Side-chain recognition between a nanobody and a Brachionus BTB domain

Target, from a potassium channel tetramerisation-type BTB domain-containing protein of Brachionus: MDAIEINVGGCIFTTSLNSLTKYNDSVFCKMVNGTHPIGKDKNNLPFIDRSPILFEYILQYLRTDQLDLHKLTNDQTVSLYKALLNEARFYNLKTMIFFLENKIRN

Starting nanobody: EVQLVESGGGLVQPGGSLRLSCTASGMDSPFKIMGWYRQAPGNQRELAATISTLGTTRYADSVKGRFTISRDKNTVYLQMNSLKPEDTAVYYCHLWFLDEDMRRHAYWGQGTQVTVSS

In silico complex, binder last:
């Protein structure tokens, strides 16, 4: 088990390499194997210029294949799903895109 | 208008404790990260601790085990125990949140001096 640090929007996240690379077509897998350039911050950590708040949900999905959205109103939930769909598309998380599209459609 | 009201700093002896607080007003979002960054003279501002609405905490390595961050609605608290002279700094409350359109907003507090000295 190897831990990896990644800077998303100024917040440092620590997670396992296995969790981050769970889906082989993702931006994360390409970042790890060096086939897709991702910038570095001033401390030489991989840097992704995206929302750290939304990235917490991305990591939850990568770790569990689920999203726990307790305590949100219907409007907040829809807004979150739409924002996460944009993030999932950016990260190329195909199963998450399908999941979110189904939630938004319904 | 968004405002950050900070309190709790001061002078304390090494080994002592302080509790900082910061209350955000003028917004109500379940999508936020709040916490504290600190800046000692001559140094860059660095993370001390943050907490998200989901309860995820982050600490600088230099404060782990000694500082505890917690949240109650729009107020965050930083309990600082076993203080060392190297903890001397101005501590700035920091707030990131997403509005109803999911646009990011960020605010800094005015800063609270913490001095750890014999």
């Amino acid at each position: 088990m190897d831990a990896i640090e990644i800077n998303v929007g100024g917040c440092i996240f620590t997670t396992s390499l296995n969790s981050l690379t769970k889906y082989n077509d993702s931006v994360f897998c390409k970042m790890v194997n060096g086939t897709h350039p991702i910038g570095k911050d001033k401390n030489n950590l991989p840097f992704i210029d995206r929302s750290p708040i939304l990235f917490e949900y991305i990591l939850q999905y990568l770790r569990t294949d689920q999203l726990d959205l307790h305590k949100l109103t219907n409007d907040q939930t829809v807004s979150l799903y739409k924002a996460l769909l944009n993030e999932a598309r950016f990260y190329n998380l195909k199963t998450m895109i399908f999941f979110l599209e189904n939630k938004i459609r319904n | 208008e968004v405002q950050l009201v900070e309190s709790g700093g001061g002078l304390v002896q090494p080994g002592g404790s302080l509790r900082l607080s910061c209350t955000a007003s003028g917004m109500d979002s379940p999508f936020k990260i709040m916490g504290w960054y600190r800046q000692a003279p001559g140094n860059q501002r660095e993370l001390a601790a943050t907490i998200s609405t989901l309860g995820t905490t982050r600490y600088a390595d230099s404060v782990k085990g000694r500082f505890t961050i917690s949240r109650d609605k729009n107020t965050v608290y930083l309990q600082m125990n076993s203080l060392k002279p190297e903890d001397t700094a101005v501590y700035y409350c920091h707030l990131w949140f997403l509005d109803e359109d999911m646009r990011r907003h960020a605010y800094w507090g005015q800063g609270t001096q913490v001095t750890v000295s014999s």

The site combined a helical stretch of the target, carrying P52, I53, L54, E56 and Y57, with a strand bearing C11 to F13 and a largely nonpolar patch around L72, Q76, S79, L80 and A83. All three CDR loops of the nanobody reached this surface. Residues are numbered sequentially along each chain, without an antibody numbering scheme.

All structures and outcomes were computed by comparing modelled complexes, and none was measured. Each variant was made from the current lead, initially the starting nanobody, and judged against it.

The first mutation, L98I, altered a CDR3 leucine that rested against the target's I53 and L54. With it in the binder, predicted affinity fell steeply. The complex could no longer be modelled reliably. Isoleucine matches leucine in size but branches closer to the backbone, so shape probably mattered here.

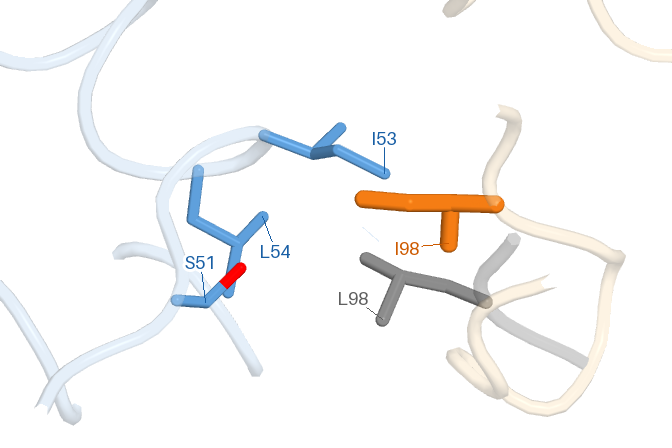
L98I beside the target's S51, I53 and L54, with the old side chain gray, the new one orange and target residues blue. Dashes in these pictures mark polar contacts in a single prediction; only those that persist from model to model count as bonds in the text.

E100D shortened a CDR3 glutamate that only grazed the target's S79. Taken on its own, it appeared binding-neutral in the prediction and was not kept. Aspartate made the same marginal contact, suggesting that little depended on this side chain's reach.

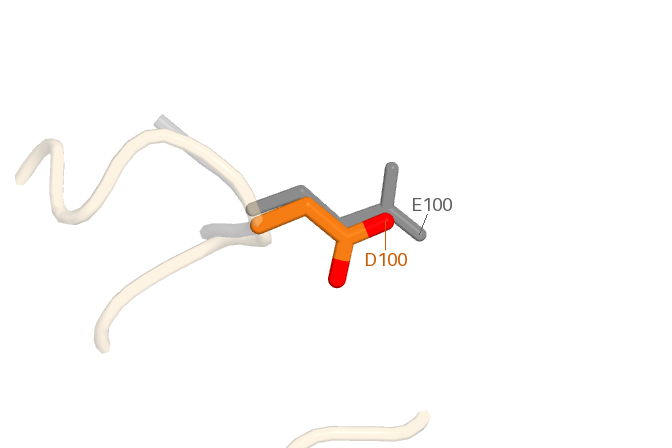
E100D, with no target residue close enough to be drawn.

L54K and T56D were introduced together in CDR2, where the binder's L54 lay against the target's E56 and Y57, and T56 hydrogen-bonded to E56. This variant was expected to bind far more weakly than the current lead. No dependable binding mode emerged. Lysine may have spoiled a nonpolar contact, or aspartate may have been repelled by E56; the pair did not separate these possibilities.

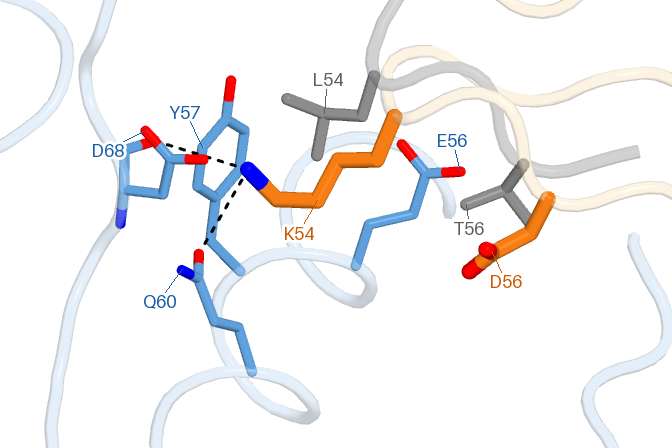
L54K and T56D with the target's E56, Y57, Q60 and D68.

The next variant combined F31L in CDR1 with F97P in CDR3. F31 had contacted the target's L72 and L80, while F97 just brushed its I53. Against the current lead, the pair conferred greatly diminished predicted binding. The nanobody's placement became uncertain. Loss of the aromatic ring at 31 and proline's constraint on the backbone were both plausible causes.

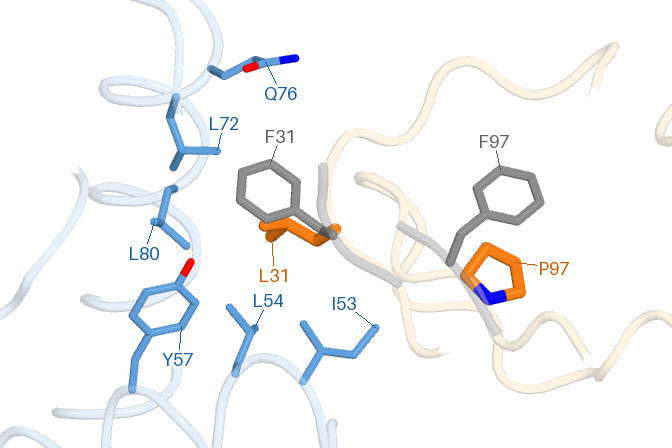
F31L and F97P with the target's I53, L54, Y57, L72, Q76 and L80.

F31L was then tested alone, again removing the ring that met the target's L72 and L80. Predicted affinity fell, though less sharply. Leucine contacted the target's Y57 instead, apparently being too small to span the patch. The milder loss suggested that F97P had added to the damage in the pair.

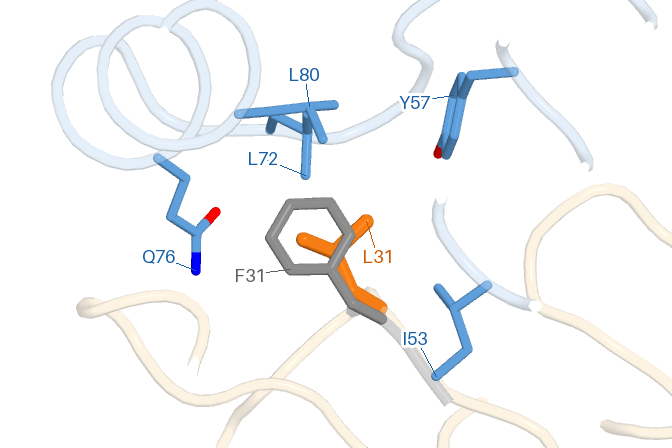
F31L with the target's I53, Y57, L72, Q76 and L80.

S52F and L98R replaced, respectively, a CDR2 serine hydrogen-bonded to the target's E56 and the leucine beside its I53 and L54. Together they appeared to disfavor binding strongly in the calculation. No reliable complex was obtained. Phenylalanine could not supply serine's hydrogen bond, and arginine brought charge to a nonpolar contact, so either could have been responsible.

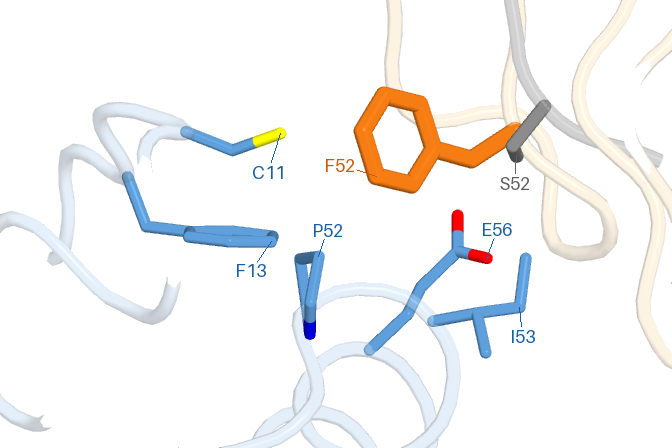
S52F with the target's C11, F13, P52, I53 and E56.

L54V trimmed the binder leucine that leaned on the target's E56 and Y57. The variant was predicted to bind much more weakly than the current lead. It found no well-defined position on the target. Valine is also nonpolar, which implied that leucine's length or branching was needed.

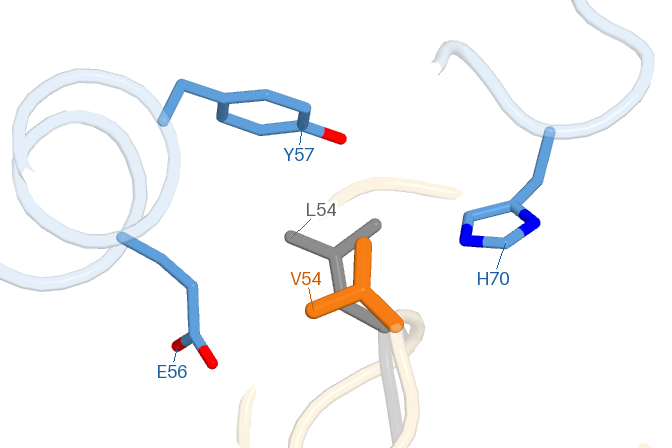
L54V with the target's E56, Y57 and H70.

I33V removed a methyl group from the CDR1 isoleucine seated against the target's P52 and I53. Judged against the current lead, it conferred sharply diminished modelled binding. The docking became unreliable, a large response to a small change that hinted at a close fit.

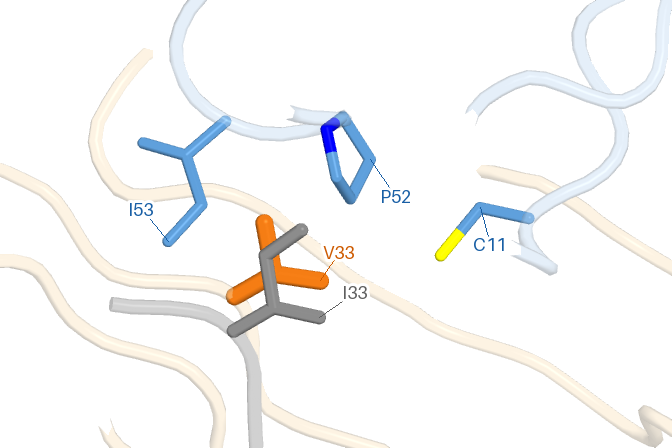
I33V with the target's C11, P52 and I53.

L98V returned to the leucine facing the target's I53 and L54. With valine in its place, predicted affinity dropped steeply. Again no trustworthy arrangement was found. Valine shares isoleucine's branching next to the backbone, strengthening the inference that this position needed leucine's shape.

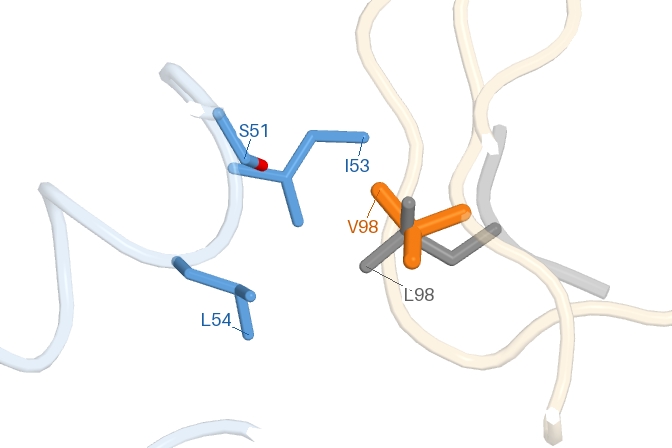
L98V, laid onto the earlier design's pose, with the target's S51, I53 and L54.

I33A and L54T together shortened the side chains that met the target's P52 and I53 and its E56 and Y57, respectively. The combination appeared strongly unfavorable to predicted binding. The model settled on no credible complex. Neither mutation was isolated, but the result agreed with the valine variants at both positions.

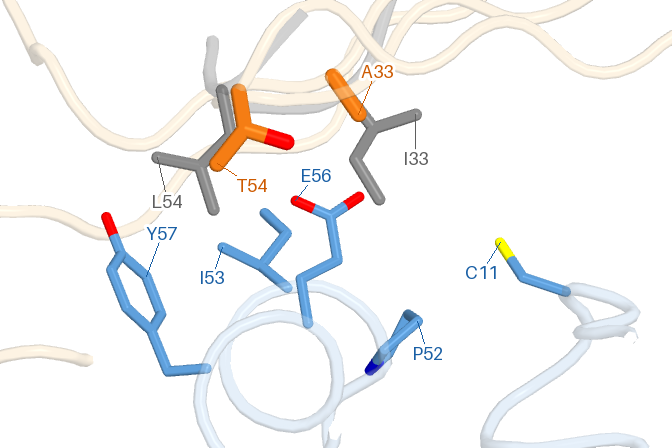
L54T and I33A with the target's C11, P52, I53, E56 and Y57.

F31W enlarged the ring that lay against the target's L72 and L80. This variant was expected to bind more weakly than the current lead. Tryptophan nevertheless kept both partners, reached the target's Y57 and Q76, and hydrogen-bonded to Y57. These contacts did not explain the loss, and showed that touching more of a target need not improve a design.

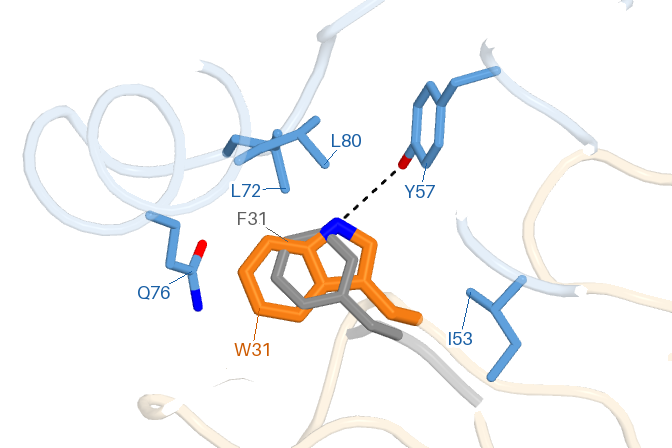
F31W with the target's I53, Y57, L72, Q76 and L80.

I33Y put an aromatic residue in place of the isoleucine adjoining the target's P52 and I53. Relative to the current lead, it conferred diminished predicted binding. Tyrosine kept I53 but exchanged P52 for the target's C11, while the backbone of binder L54 gained a hydrogen bond to the target's E56. Poorer fit against the proline may have outweighed that gain.

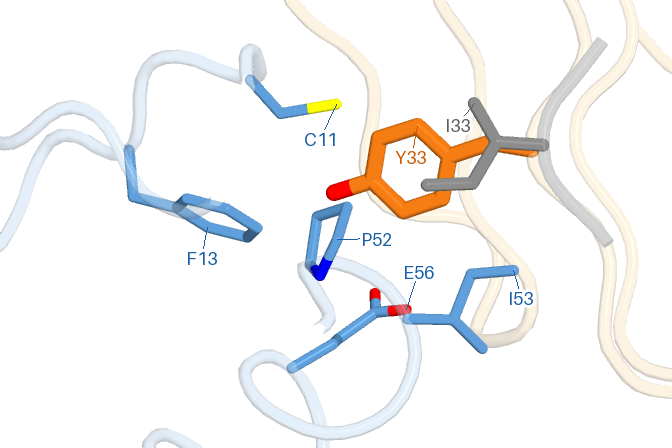
I33Y with the target's C11, F13, P52, I53 and E56.

I33N was paired with R58H, altering both that isoleucine and a CDR2 arginine that hydrogen-bonded to the target's I12 backbone and lay against its F13. With both in the binder, predicted affinity fell. Asparagine only skimmed the target's C11 and I53, and histidine scarcely reached I12. Both contacts had thinned, so the loss could not be assigned to either.

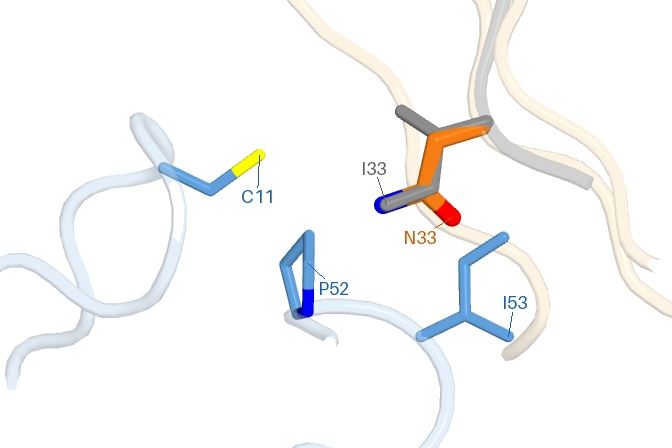
I33N with the target's C11, P52 and I53.

R104Q changed a CDR3 arginine that lightly touched the target's G9 and P52. Taken on its own, it appeared to favor binding strongly in the prediction, and the variant became the current lead. Glutamine hydrogen-bonded to the target's S51 and settled against P52. A shorter, neutral side chain probably fitted this edge of the site more comfortably.

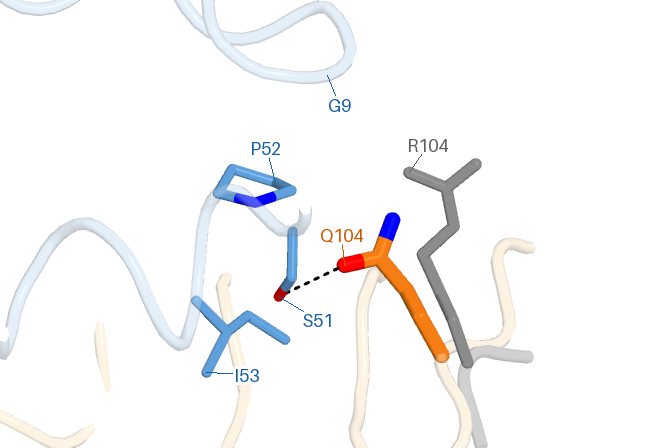
R104Q with the target's G9, S51, P52 and I53.

F31L was tried on this new background, where F31 contacted the target's Y57, L72 and L80. The variant was expected to bind far more weakly than the current lead. Leucine retained Y57 and L80 but lost L72, and added contact between binder Q104 and the target's S51 did not compensate. On both backgrounds, leucine seemed to lack the reach for L72.

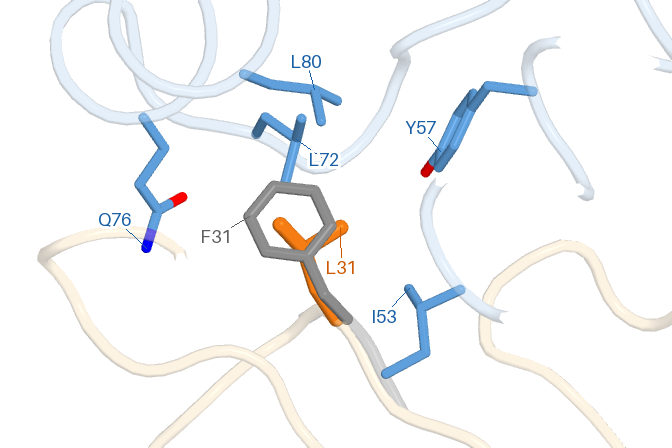
F31L in the Q104 background, with the target's I53, Y57, L72, Q76 and L80.

S52N and W96E came together. S52 had hydrogen-bonded to the target's E56, and W96 in CDR3 had covered its G10, C11 and P52. Against the current lead, the pair conferred diminished modelled binding. Asparagine kept a hydrogen bond to E56, but binder T56 lost its own, and the new glutamate made only glancing contact with the target's C11, P52 and I53. Charge on that nonpolar surface was a plausible, though unisolated, cause.

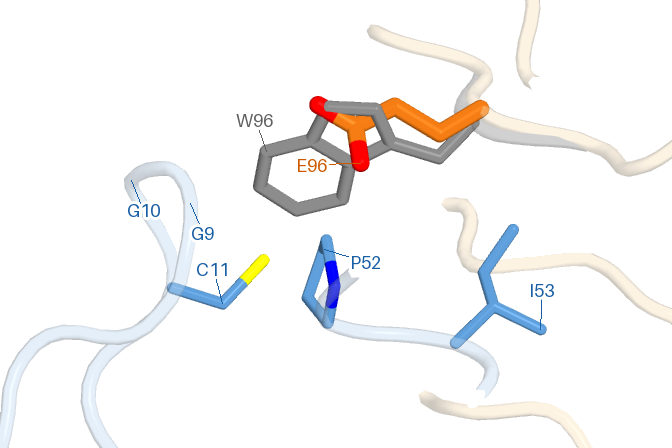
W96E with the target's G9, G10, C11, P52 and I53.

S52R was combined with A106S, changing the serine bonded to the target's E56 and an alanine with no steady target contact. With these in the binder, predicted affinity rose, and both were carried forward. R52 hydrogen-bonded to the target's I12 backbone and lay along its F13 and E56. Binder R58 gave up its bond to I12 and formed a salt bridge with the target's E5. The backbones of binder T53 and L54 now bonded to E56, while T56 no longer did. This reorganization suggested that arginine usefully bridged strand and helix. S106 made no steady contact, but an indirect contribution could not be excluded.

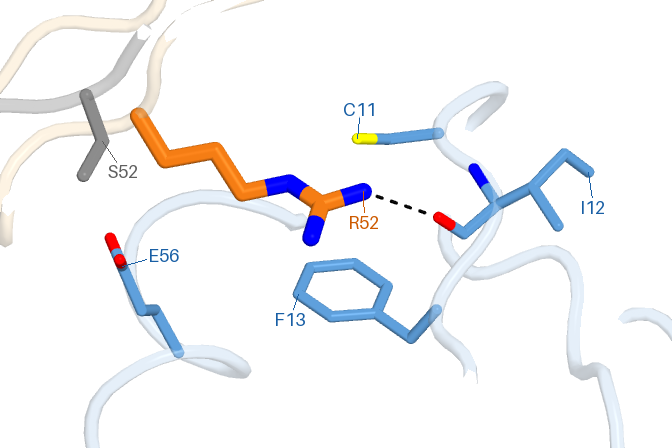
S52R with the target's C11, I12, F13 and E56.

E100A removed the acidic group that lay at the fringe of the target's S79. Taken on its own, it appeared neutral for predicted binding, and the current lead was retained. Alanine still grazed S79, so neither length nor charge seemed important here.

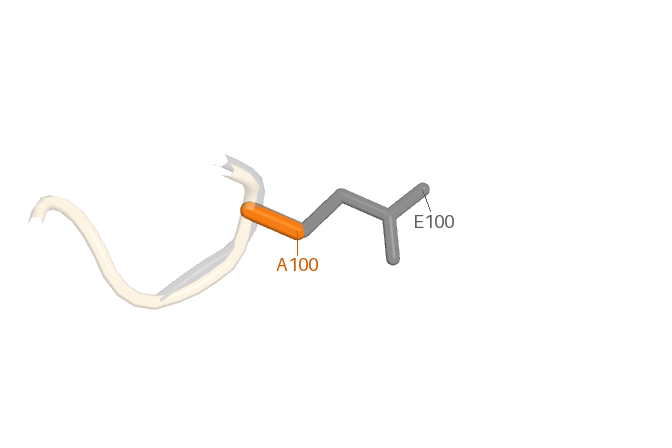
E100A, with no target residue near enough to be drawn.

W96L replaced the tryptophan spread over the target's G10, C11 and P52. The variant was expected to bind more strongly than the current lead, and replaced it. Leucine sat against the target's P52 and I53, probably suiting that nonpolar surface better than the broad ring. Binder Q104 lost its hydrogen bond to the target's S51, so that bond was evidently dispensable in this background.

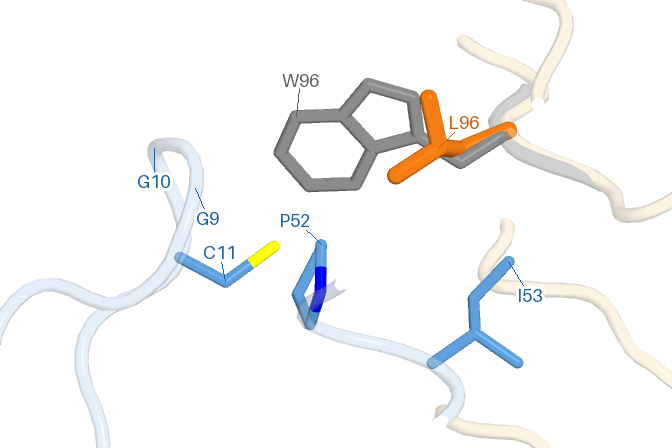
W96L with the target's G9, G10, C11, P52 and I53.

The best design carried S52R, W96L, R104Q and A106S. Its interface was modelled with confidence, and it was predicted to bind far better than the starting nanobody.

Final nanobody: EVQLVESGGGLVQPGGSLRLSCTASGMDSPFKIMGWYRQAPGNQRELAATIRTLGTTRYADSVKGRFTISRDKNTVYLQMNSLKPEDTAVYYCHLLFLDEDMRQHSYWGQGTQVTVSS

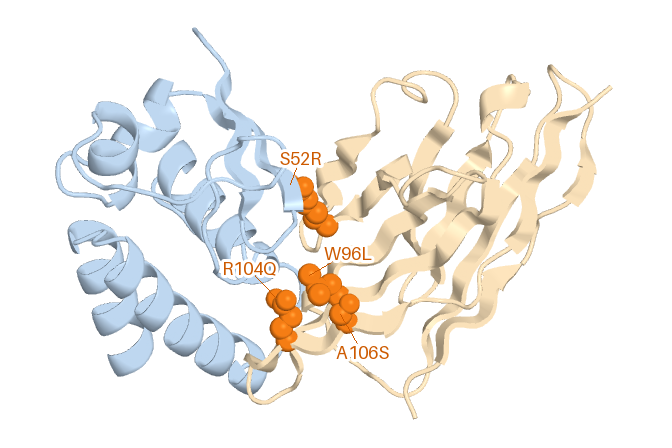
The final complex, with the target pale blue, the binder pale orange and the side chains that differ from the start as orange spheres.

The predictions favored closely fitted nonpolar side chains around the target's P52, I53 and L54, supplied by the binder's I33, L96 and L98. They also favored phenylalanine at binder position 31, spanning the target's Y57, L72 and L80, and leucine at 54, against its E56 and Y57. Binder P30 and M102 completed the contact with the patch from L72 to A83, but were never varied.

On the polar side, the favored design used R52 and R58 to engage the target's strand residues E5 and I12 to T14, and the CDR2 backbone to bond with its E56. Glutamine was preferred to arginine at binder position 104, while 100 tolerated both replacements tried. The predictions argued against shortening or rebranching the side chains at 33, 54 and 98, against larger rings at 31 and 33, and against leucine at 31. Charged residues at 54, 96 and 98 also fared poorly, though they were tested only alongside other mutations.